Q: What chemical problem does this site pose for a binder?

A: The target, a PqqD family protein from unclassified Bacteroidota, presents an exposed strand edge among hydrophobic patches and acidic side chains. A binder has to pair with backbone and cover greasy surface without stranding those charges. All structures and outcomes here are computed, and only experiments could confirm them.

Q: The target sequence is: MIDSNLILHKNPYIVSKVIDNDYLLIPIVEETMDMNNIFGISDVGAFIWDNIDGNTSINEIINKVISEYEIDEDIASLDVNEFIKDCFSQNLLNEVSVE

The starting nanobody is: EVQLLESGGGLVQAGDSLRLSCAASGRIFIINTMGWFRQAPGKEREFVAAISGSGGHTYYADSVKGRFTISRDNAKNTVYLQMNSLKPEDTAIYYCAARSGLSMIGYPQAEEYAYWGQGTQVTVSS

Backbone model:
Amino acid sequence: MIDSNLILHKNPYIVSKVIDNDYLLIPIVEETMDMNNIFGISDVGAFIWDNIDGNTSINEIINKVISEYEIDEDIASLDVNEFIKDCFSQNLLNEVSVE
Amino acid sequence: EVQLLESGGGLVQAGDSLRLSCAASGRIFIINTMGWFRQAPGKEREFVAAISGSGGHTYYADSVKGRFTISRDNAKNTVYLQMNSLKPEDTAIYYCAARSGLSMIGYPQAEEYAYWGQGTQVTVSS
């Protein structure tokens, strides 16, 4: 269960690129793109990723998803939390302490 | 949620072709990769083919390369599997599957697919 007051920032060794209309997250290892560990993300995943900036809480991201996709808060919370959990499991995100 | 509905299965003879369809509905903006798996009687479910969300990247099991083609029509939220030069060993229940969220690019494992259709039977007789 993730605290929706948390503020996140991207792992600085992750580069995002759009290739052939696919949104990709690519780790950098030893100053080189690690082409063996490329992640693709969904449309909503890309929207969430683009709103992770070190200044925006998870709750604020949920509200942006509600507005963008016109869905209920419960659904938006589920989608955001599942994406963020996936990103944590792959070391793509870090917490910024709120307090 | 996401619902997947397969169609196009049936009984055909060796050498024939079939085209399977998988229509996605619901919260489709959470879907990334879609694919096809198959399960023959007494065997484990095996990967057949997958296609990226945009359709720009496709992946095939070695056993179907050159015979099967996966494609998608995002205006209709539908993924297709064109199966040519069918063999009796292609006989199986074919399942449409979809991944959500974050997914590693490449040869996807069945465990990484969150949504599954009910399956459609393909039977190839000699």

How do they meet?

A: With each chain numbered sequentially, the binder's CDR3 runs along target residues I38 to S42, CDR2 surrounds target D22, and CDR1 lies against helices. Each design mutates the working design, the best binder so far.

Q: Take G53R with I105L. Binder G53 grazes target D22, while I105 packs against target L24, I38 and G40. Is affinity gained or lost?

A: Predicted affinity rises, and this becomes the working design. R53 forms a salt bridge with target D43, while L105 keeps the L24 and I38 packing and a backbone hydrogen bond to I38. The new charge pair plausibly helps, though neither mutation is isolated.

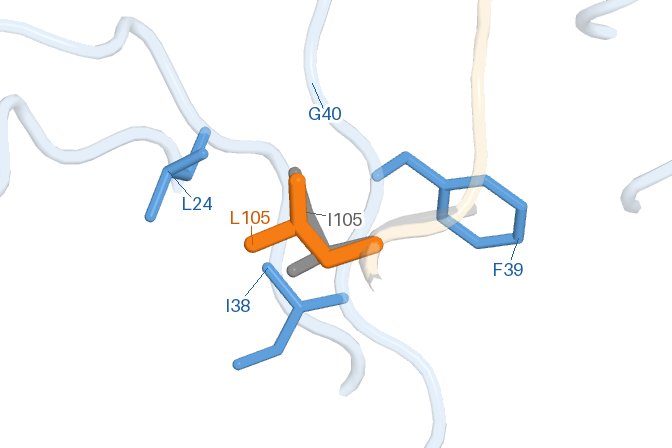
I105L beside target L24, I38 and G40, with the old side chain gray, the new orange and target residues blue. Throughout, dashed lines are the polar contacts of just the one model drawn; a bond that most other predictions lack is treated as absent in the text.

Q: Next are G101H and L102R. G101 bonds to target S42 backbone to backbone, and L102 rests on target F39, D86, Q90 and L92. What happens to engagement?

A: It is predicted to be far weaker, with no reliable pose. Arginine may suit that partly greasy patch poorly, and histidine may crowd the strand.

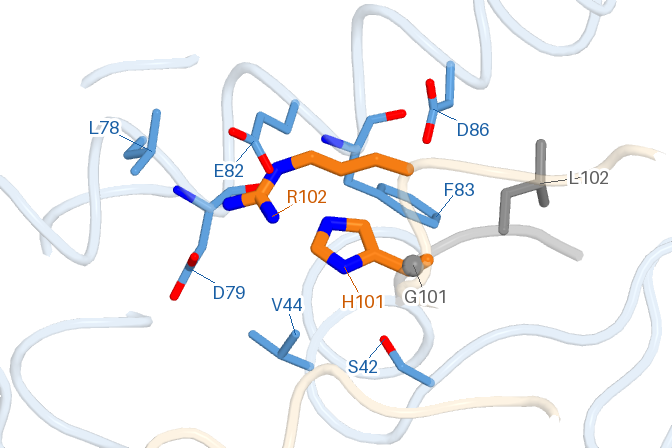
L102R and G101H overlaid on the earlier pose, near target S42, F83 and D86.

Q: H57 packs against and hydrogen-bonds to target D22, and S103 pairs with target G40's backbone. Would H57S with S103G improve the binder?

A: Probably not; it looks far worse. G103 keeps the backbone bond, but S57 hardly reaches D22, so losing histidine's hold is the likelier cause.

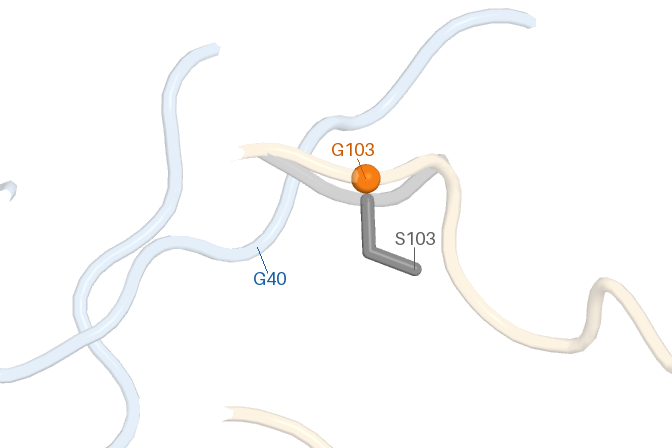
S103G beside target G40.

Q: S52 and S54 both hydrogen-bond to target D22, and S54 also contacts target D20 and N21. Do S52N and S54D raise or lower affinity?

A: Predicted affinity drops sharply, and no convincing pose emerges. D54 would bring negative charge to an acidic patch, which may repel it.

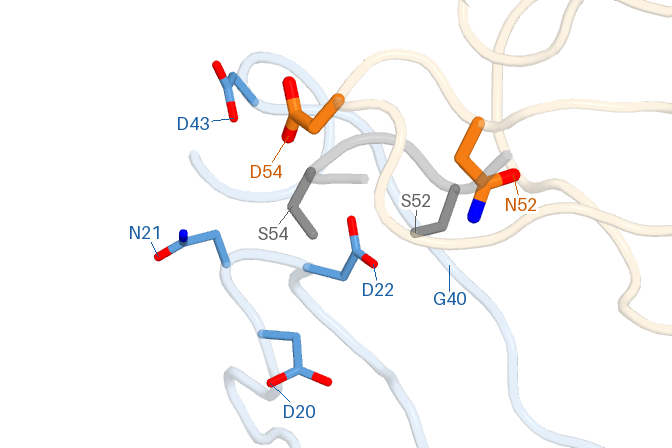
S54D and S52N near target D20, N21, D22 and D43.

Q: What about engagement with I30G and S54R? I30 packs on target V44, and S54 has those D20 to D22 contacts.

A: Stronger engagement is predicted, and both mutations join the working design. R54 adds a second salt bridge to target D43, and binder G56 gains a backbone bond to D22. G30 makes little contact, while binder R27 shifts from target I75 to L78 and adds a salt bridge with E82. Better charge pairing may outweigh the lost V44 packing.

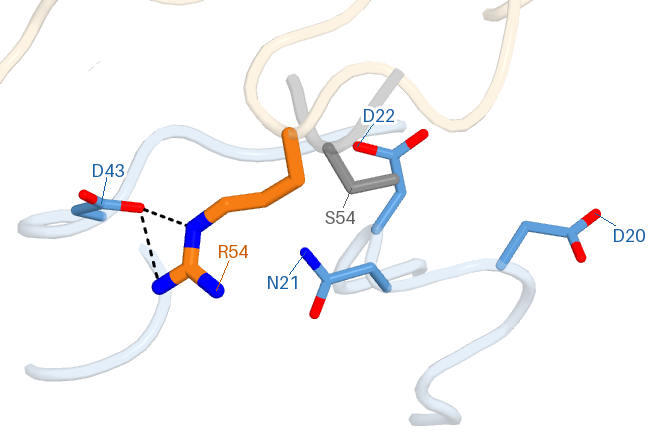
S54R near target N21, D22 and D43.

Q: G101 now only brushes target G40 to S42, E82 and D86, while L105 packs on target L24 and I38. Would G101I with L105V help?

A: Probably not; the model looks far worse. I101 packs against target V44, D79 and F83, but V105 loses L24, the R53 salt bridge goes, and H57 loses a bond to D22. The added bulk may shift the binder.

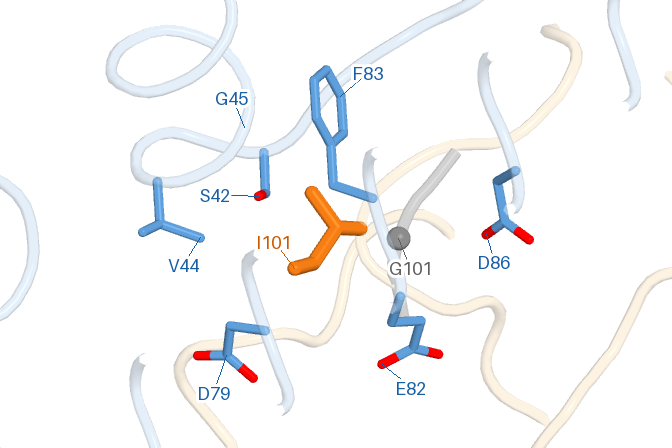
G101I among target S42, V44, D79 and F83.

Q: G55 skims target D22, and S103 bonds to target G40's backbone. Which way does affinity go with G55D and S103M?

A: Steeply down in the prediction, without a dependable pose. Aspartate next to D22 could be repelled, and methionine may not fit along the strand.

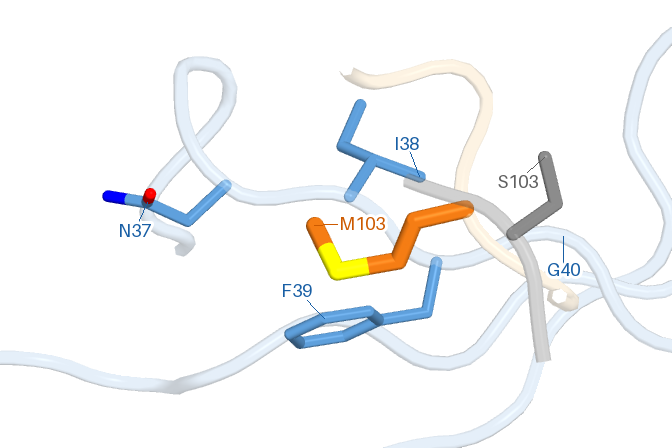
S103M overlaid on the earlier pose, beside target N37 to G40.

Q: How do G101N and L102K affect engagement? G101 lightly meets the target's strand and helix, while L102 covers its F39 patch and bonds to D86 through the backbone.

A: Engagement is expected to be much weaker, and the pose is uncertain. As with arginine, a positive charge at 102 may be a poor trade for leucine's packing, though 101 changes too.

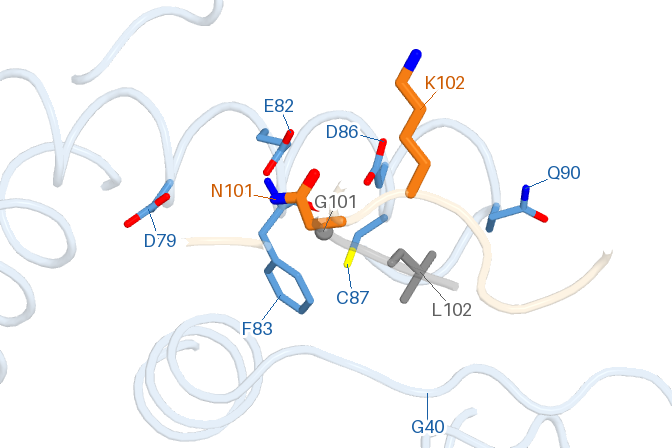
L102K and G101N overlaid on the earlier pose, near target F83, D86 and Q90.

Q: I31 has only glancing contact with target S42, as G55 does with target D22. Would I31L with G55A make a better binder?

A: Probably not; it is predicted to be far worse, with no settled pose. Such faint contacts don't explain that, though glycine may permit a turn that other residues resist.

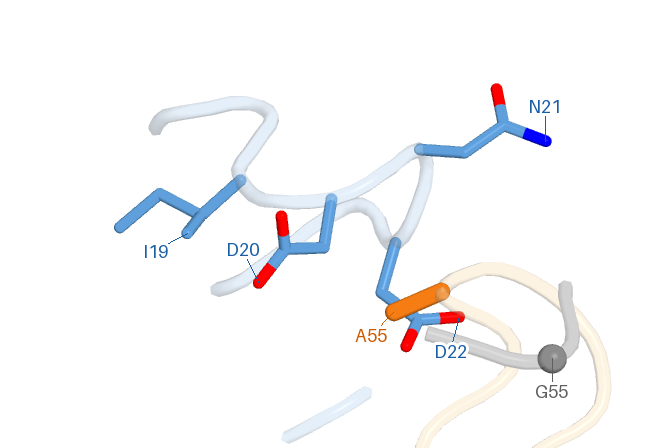
G55A overlaid on the earlier pose, near target I19 to D22.

Q: Both I31 and G101 sit loosely by target S42. Do I31M and G101S gain or lose affinity?

A: They lose a great deal, by prediction. M31 stays peripheral and S101 bonds to the S42 backbone, but binder F29 and L102 lose their backbone bonds to target V44 and D86. Even a small side chain at 101 may disturb the fit.

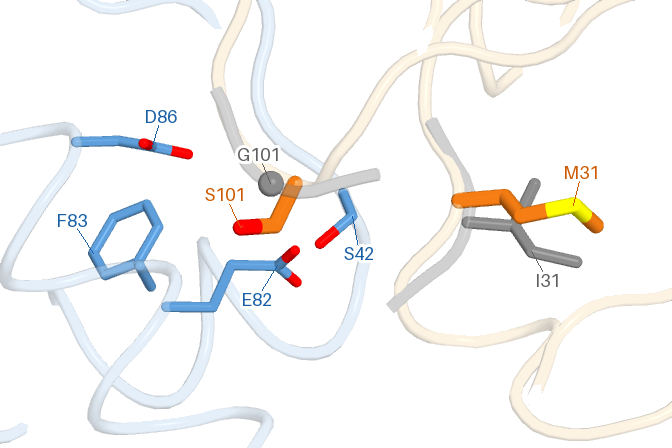
G101S and I31M near target S42, E82, F83 and D86.

Q: F29 packs on target Y69 and I71 and bonds to V44's backbone, while I31 grazes target S42. What follows for engagement from F29V with I31Y?

A: Far weaker predicted engagement, and no trustworthy pose. Valine may be too short to replace the ring, or tyrosine may distort CDR1.

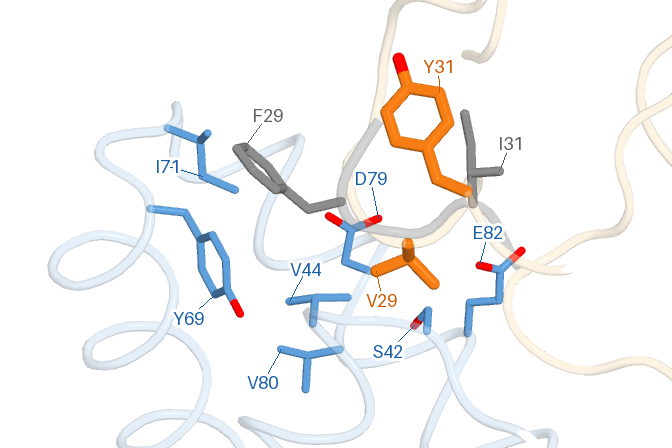
F29V and I31Y overlaid on the earlier pose, near target S42, V44, Y69 and I71.

Q: Would F29W with G56S be an improvement? F29 has those same contacts, and G56's backbone bonds to target D22.

A: Probably not; it looks far worse. Yet W29 adds contacts with target V44, I75 and D79, and S56 hydrogen-bonds to target D20 and D22. Binder R27 loses target L78, but the contacts hardly account for so large a decline.

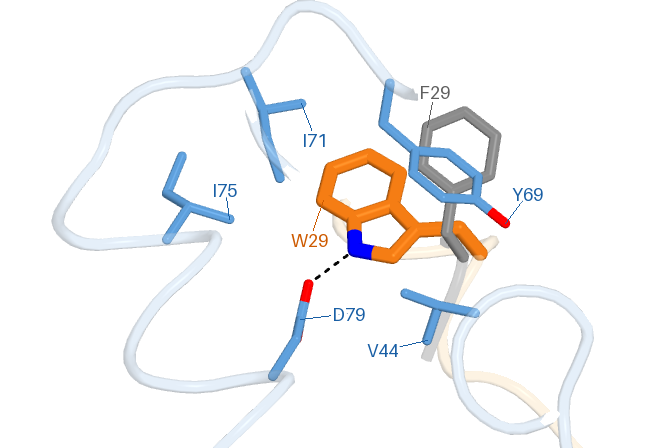
F29W among target V44, Y69, I71, I75 and D79.

Q: R54 contacts target N21 and D22 and pairs with D43, while G55 skims D22. Does affinity rise or fall with R54E and G55Y?

A: Computed affinity falls heavily, with no credible pose. Charge reversal likely turns attraction into repulsion, and tyrosine may strain the turn.

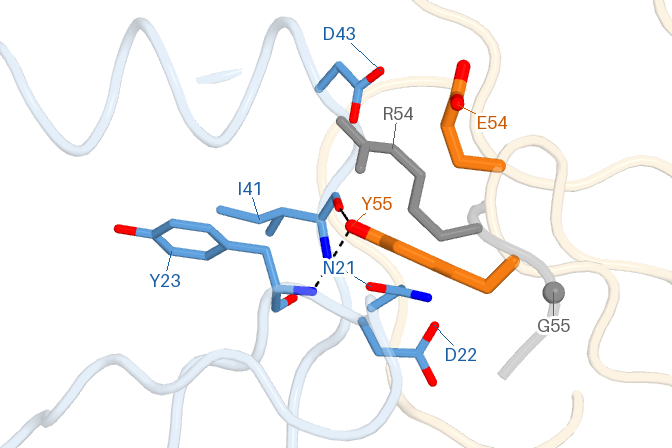
R54E and G55Y near target N21, D22 and D43.

Q: Consider S52P with R54N, where S52 hydrogen-bonds to target D22 and R54 forms a salt bridge with D43. How does engagement change?

A: It is modelled as much weaker, and the pose is unresolved. Proline cannot donate serine's hydrogen bond and asparagine carries no charge, so both contacts are probably lost.

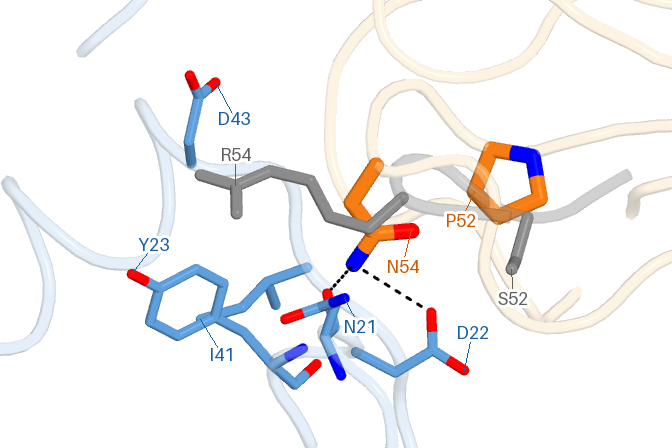
R54N and S52P near target N21, D22 and D43.

Q: S52's side chain and G56's backbone both bond to target D22. Would S52Y with G56R do better?

A: Probably not; the prediction is far worse and yields no firm pose. Despite arginine's complementary charge, two large residues may overfill the loop around D22.

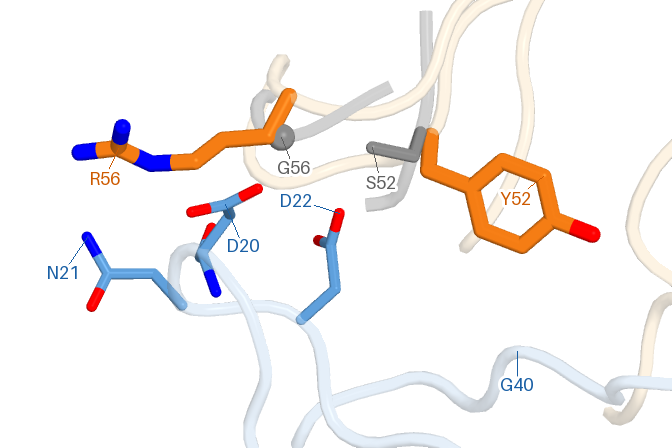
G56R and S52Y near target D20, N21 and D22.

Q: R54 pairs with target D43, and G101 lies near target E82 and D86. What do R54H and G101D do to affinity?

A: A large loss is predicted, with the pose in doubt. Mostly neutral histidine is a weak substitute in a salt bridge, and D101 would face two acids.

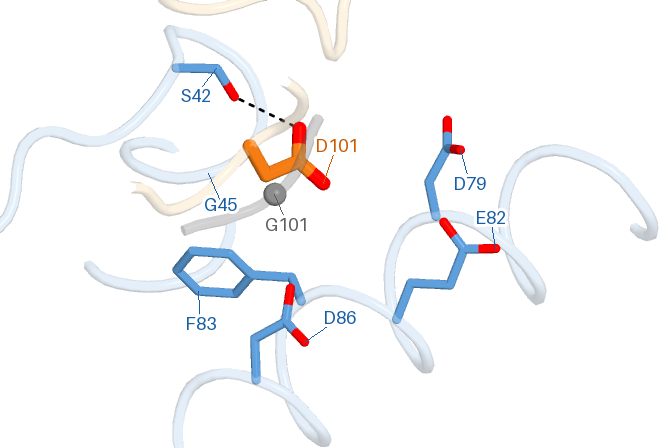
G101D near target S42, D79, E82 and D86.

Q: R27 packs on target L78 and forms salt bridges with D79 and E82, while S52 bonds to target D22. What is the effect of R27P and S52N on engagement?

A: Expect it to be far weaker, with no clear pose. Proline gives up both salt bridges, but S52N also appears in an earlier weak design, so either could be responsible.

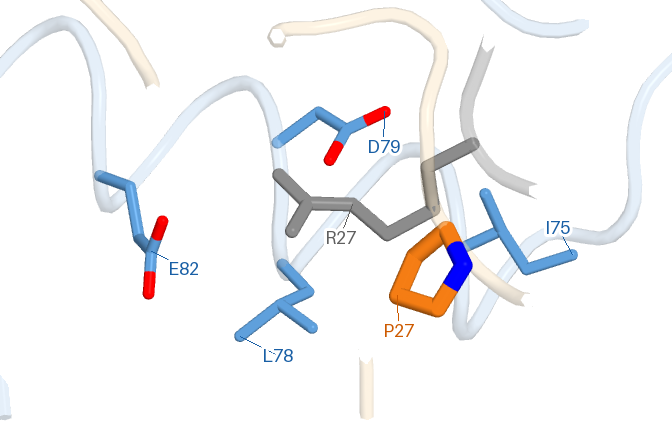
R27P near target I75, L78, D79 and E82.

Q: S103 pairs with target G40's backbone, and M104 packs on target F39. Would S103G with M104L improve matters?

A: Probably, yes; the prediction is better, and this becomes the working design. G103 retains the backbone bond, and L104 touches target N37 as well as F39. Binder G101 now bonds to target S42 and E82, suggesting that CDR3 seats more closely. This also points to H57S as the earlier problem, although the backgrounds differ.

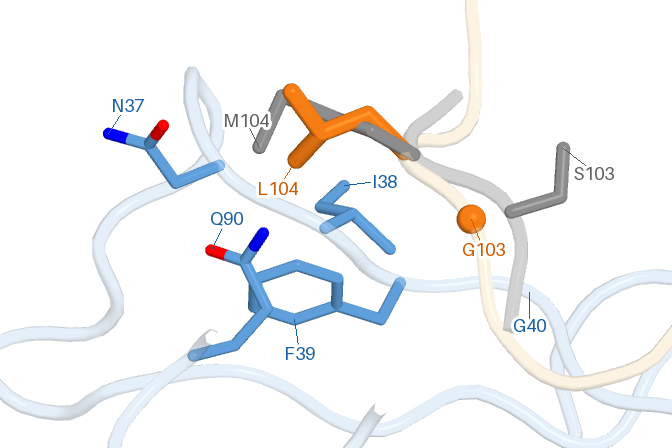
M104L and S103G beside target N37, F39 and G40.

Q: F29 packs on target Y69 and I71, and G101 makes those backbone bonds to S42 and E82. Do F29N and G101L gain or lose affinity?

A: Predicted affinity is far lower. N29 keeps Y69 but loses I71. L101 packs on target E82 and F83, yet the backbone bonds to target E82 and D86 disappear, perhaps because leucine displaces the loop.

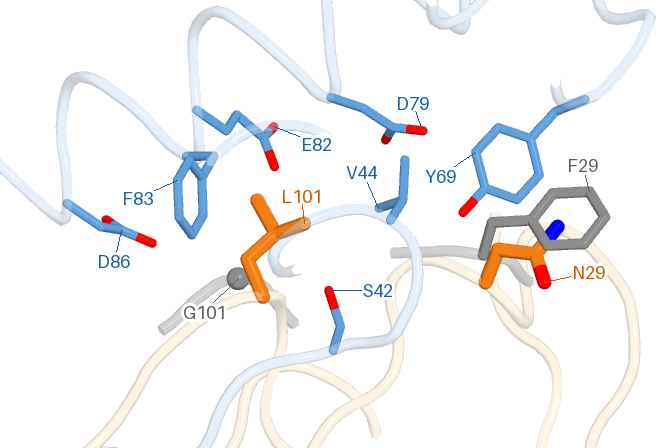
G101L and F29N near target S42, Y69, E82 and F83.

Q: Which design is best overall?

A: The one combining I30G, G53R, S54R, S103G, M104L and I105L. It is predicted to be far better than the start, with moderate confidence in its interface.

Its sequence is: EVQLLESGGGLVQAGDSLRLSCAASGRIFGINTMGWFRQAPGKEREFVAAISRRGGHTYYADSVKGRFTISRDNAKNTVYLQMNSLKPEDTAIYYCAARSGLGLLGYPQAEEYAYWGQGTQVTVSS

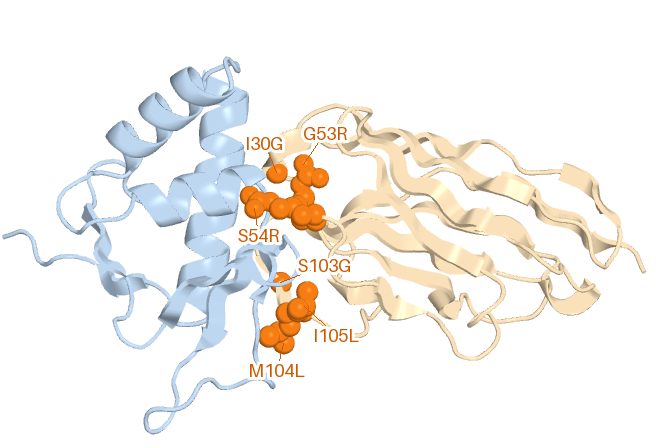
The final complex, with target pale blue, binder pale orange and side chains that differ from the start as orange spheres.

Q: What does this target want from a binder?

A: The predictions favor arginines at binder positions 53 and 54 for target D43, and at 27 for D79 and E82. They favor S52, G56 and H57 around target D22, and F29 against Y69 and I71. In CDR3, they favor backbone pairing with the target's strand, glycine at 101, a small residue at 103, and leucines at 102, 104 and 105 over target F39, I38 and L24.

They disfavor acids near the target's acids, positive charge at 102, and replacing S52, I31 or the glycines at 55, 56 and 101, even where that adds contacts. Because the mutations come in pairs, each single-position preference remains an inference.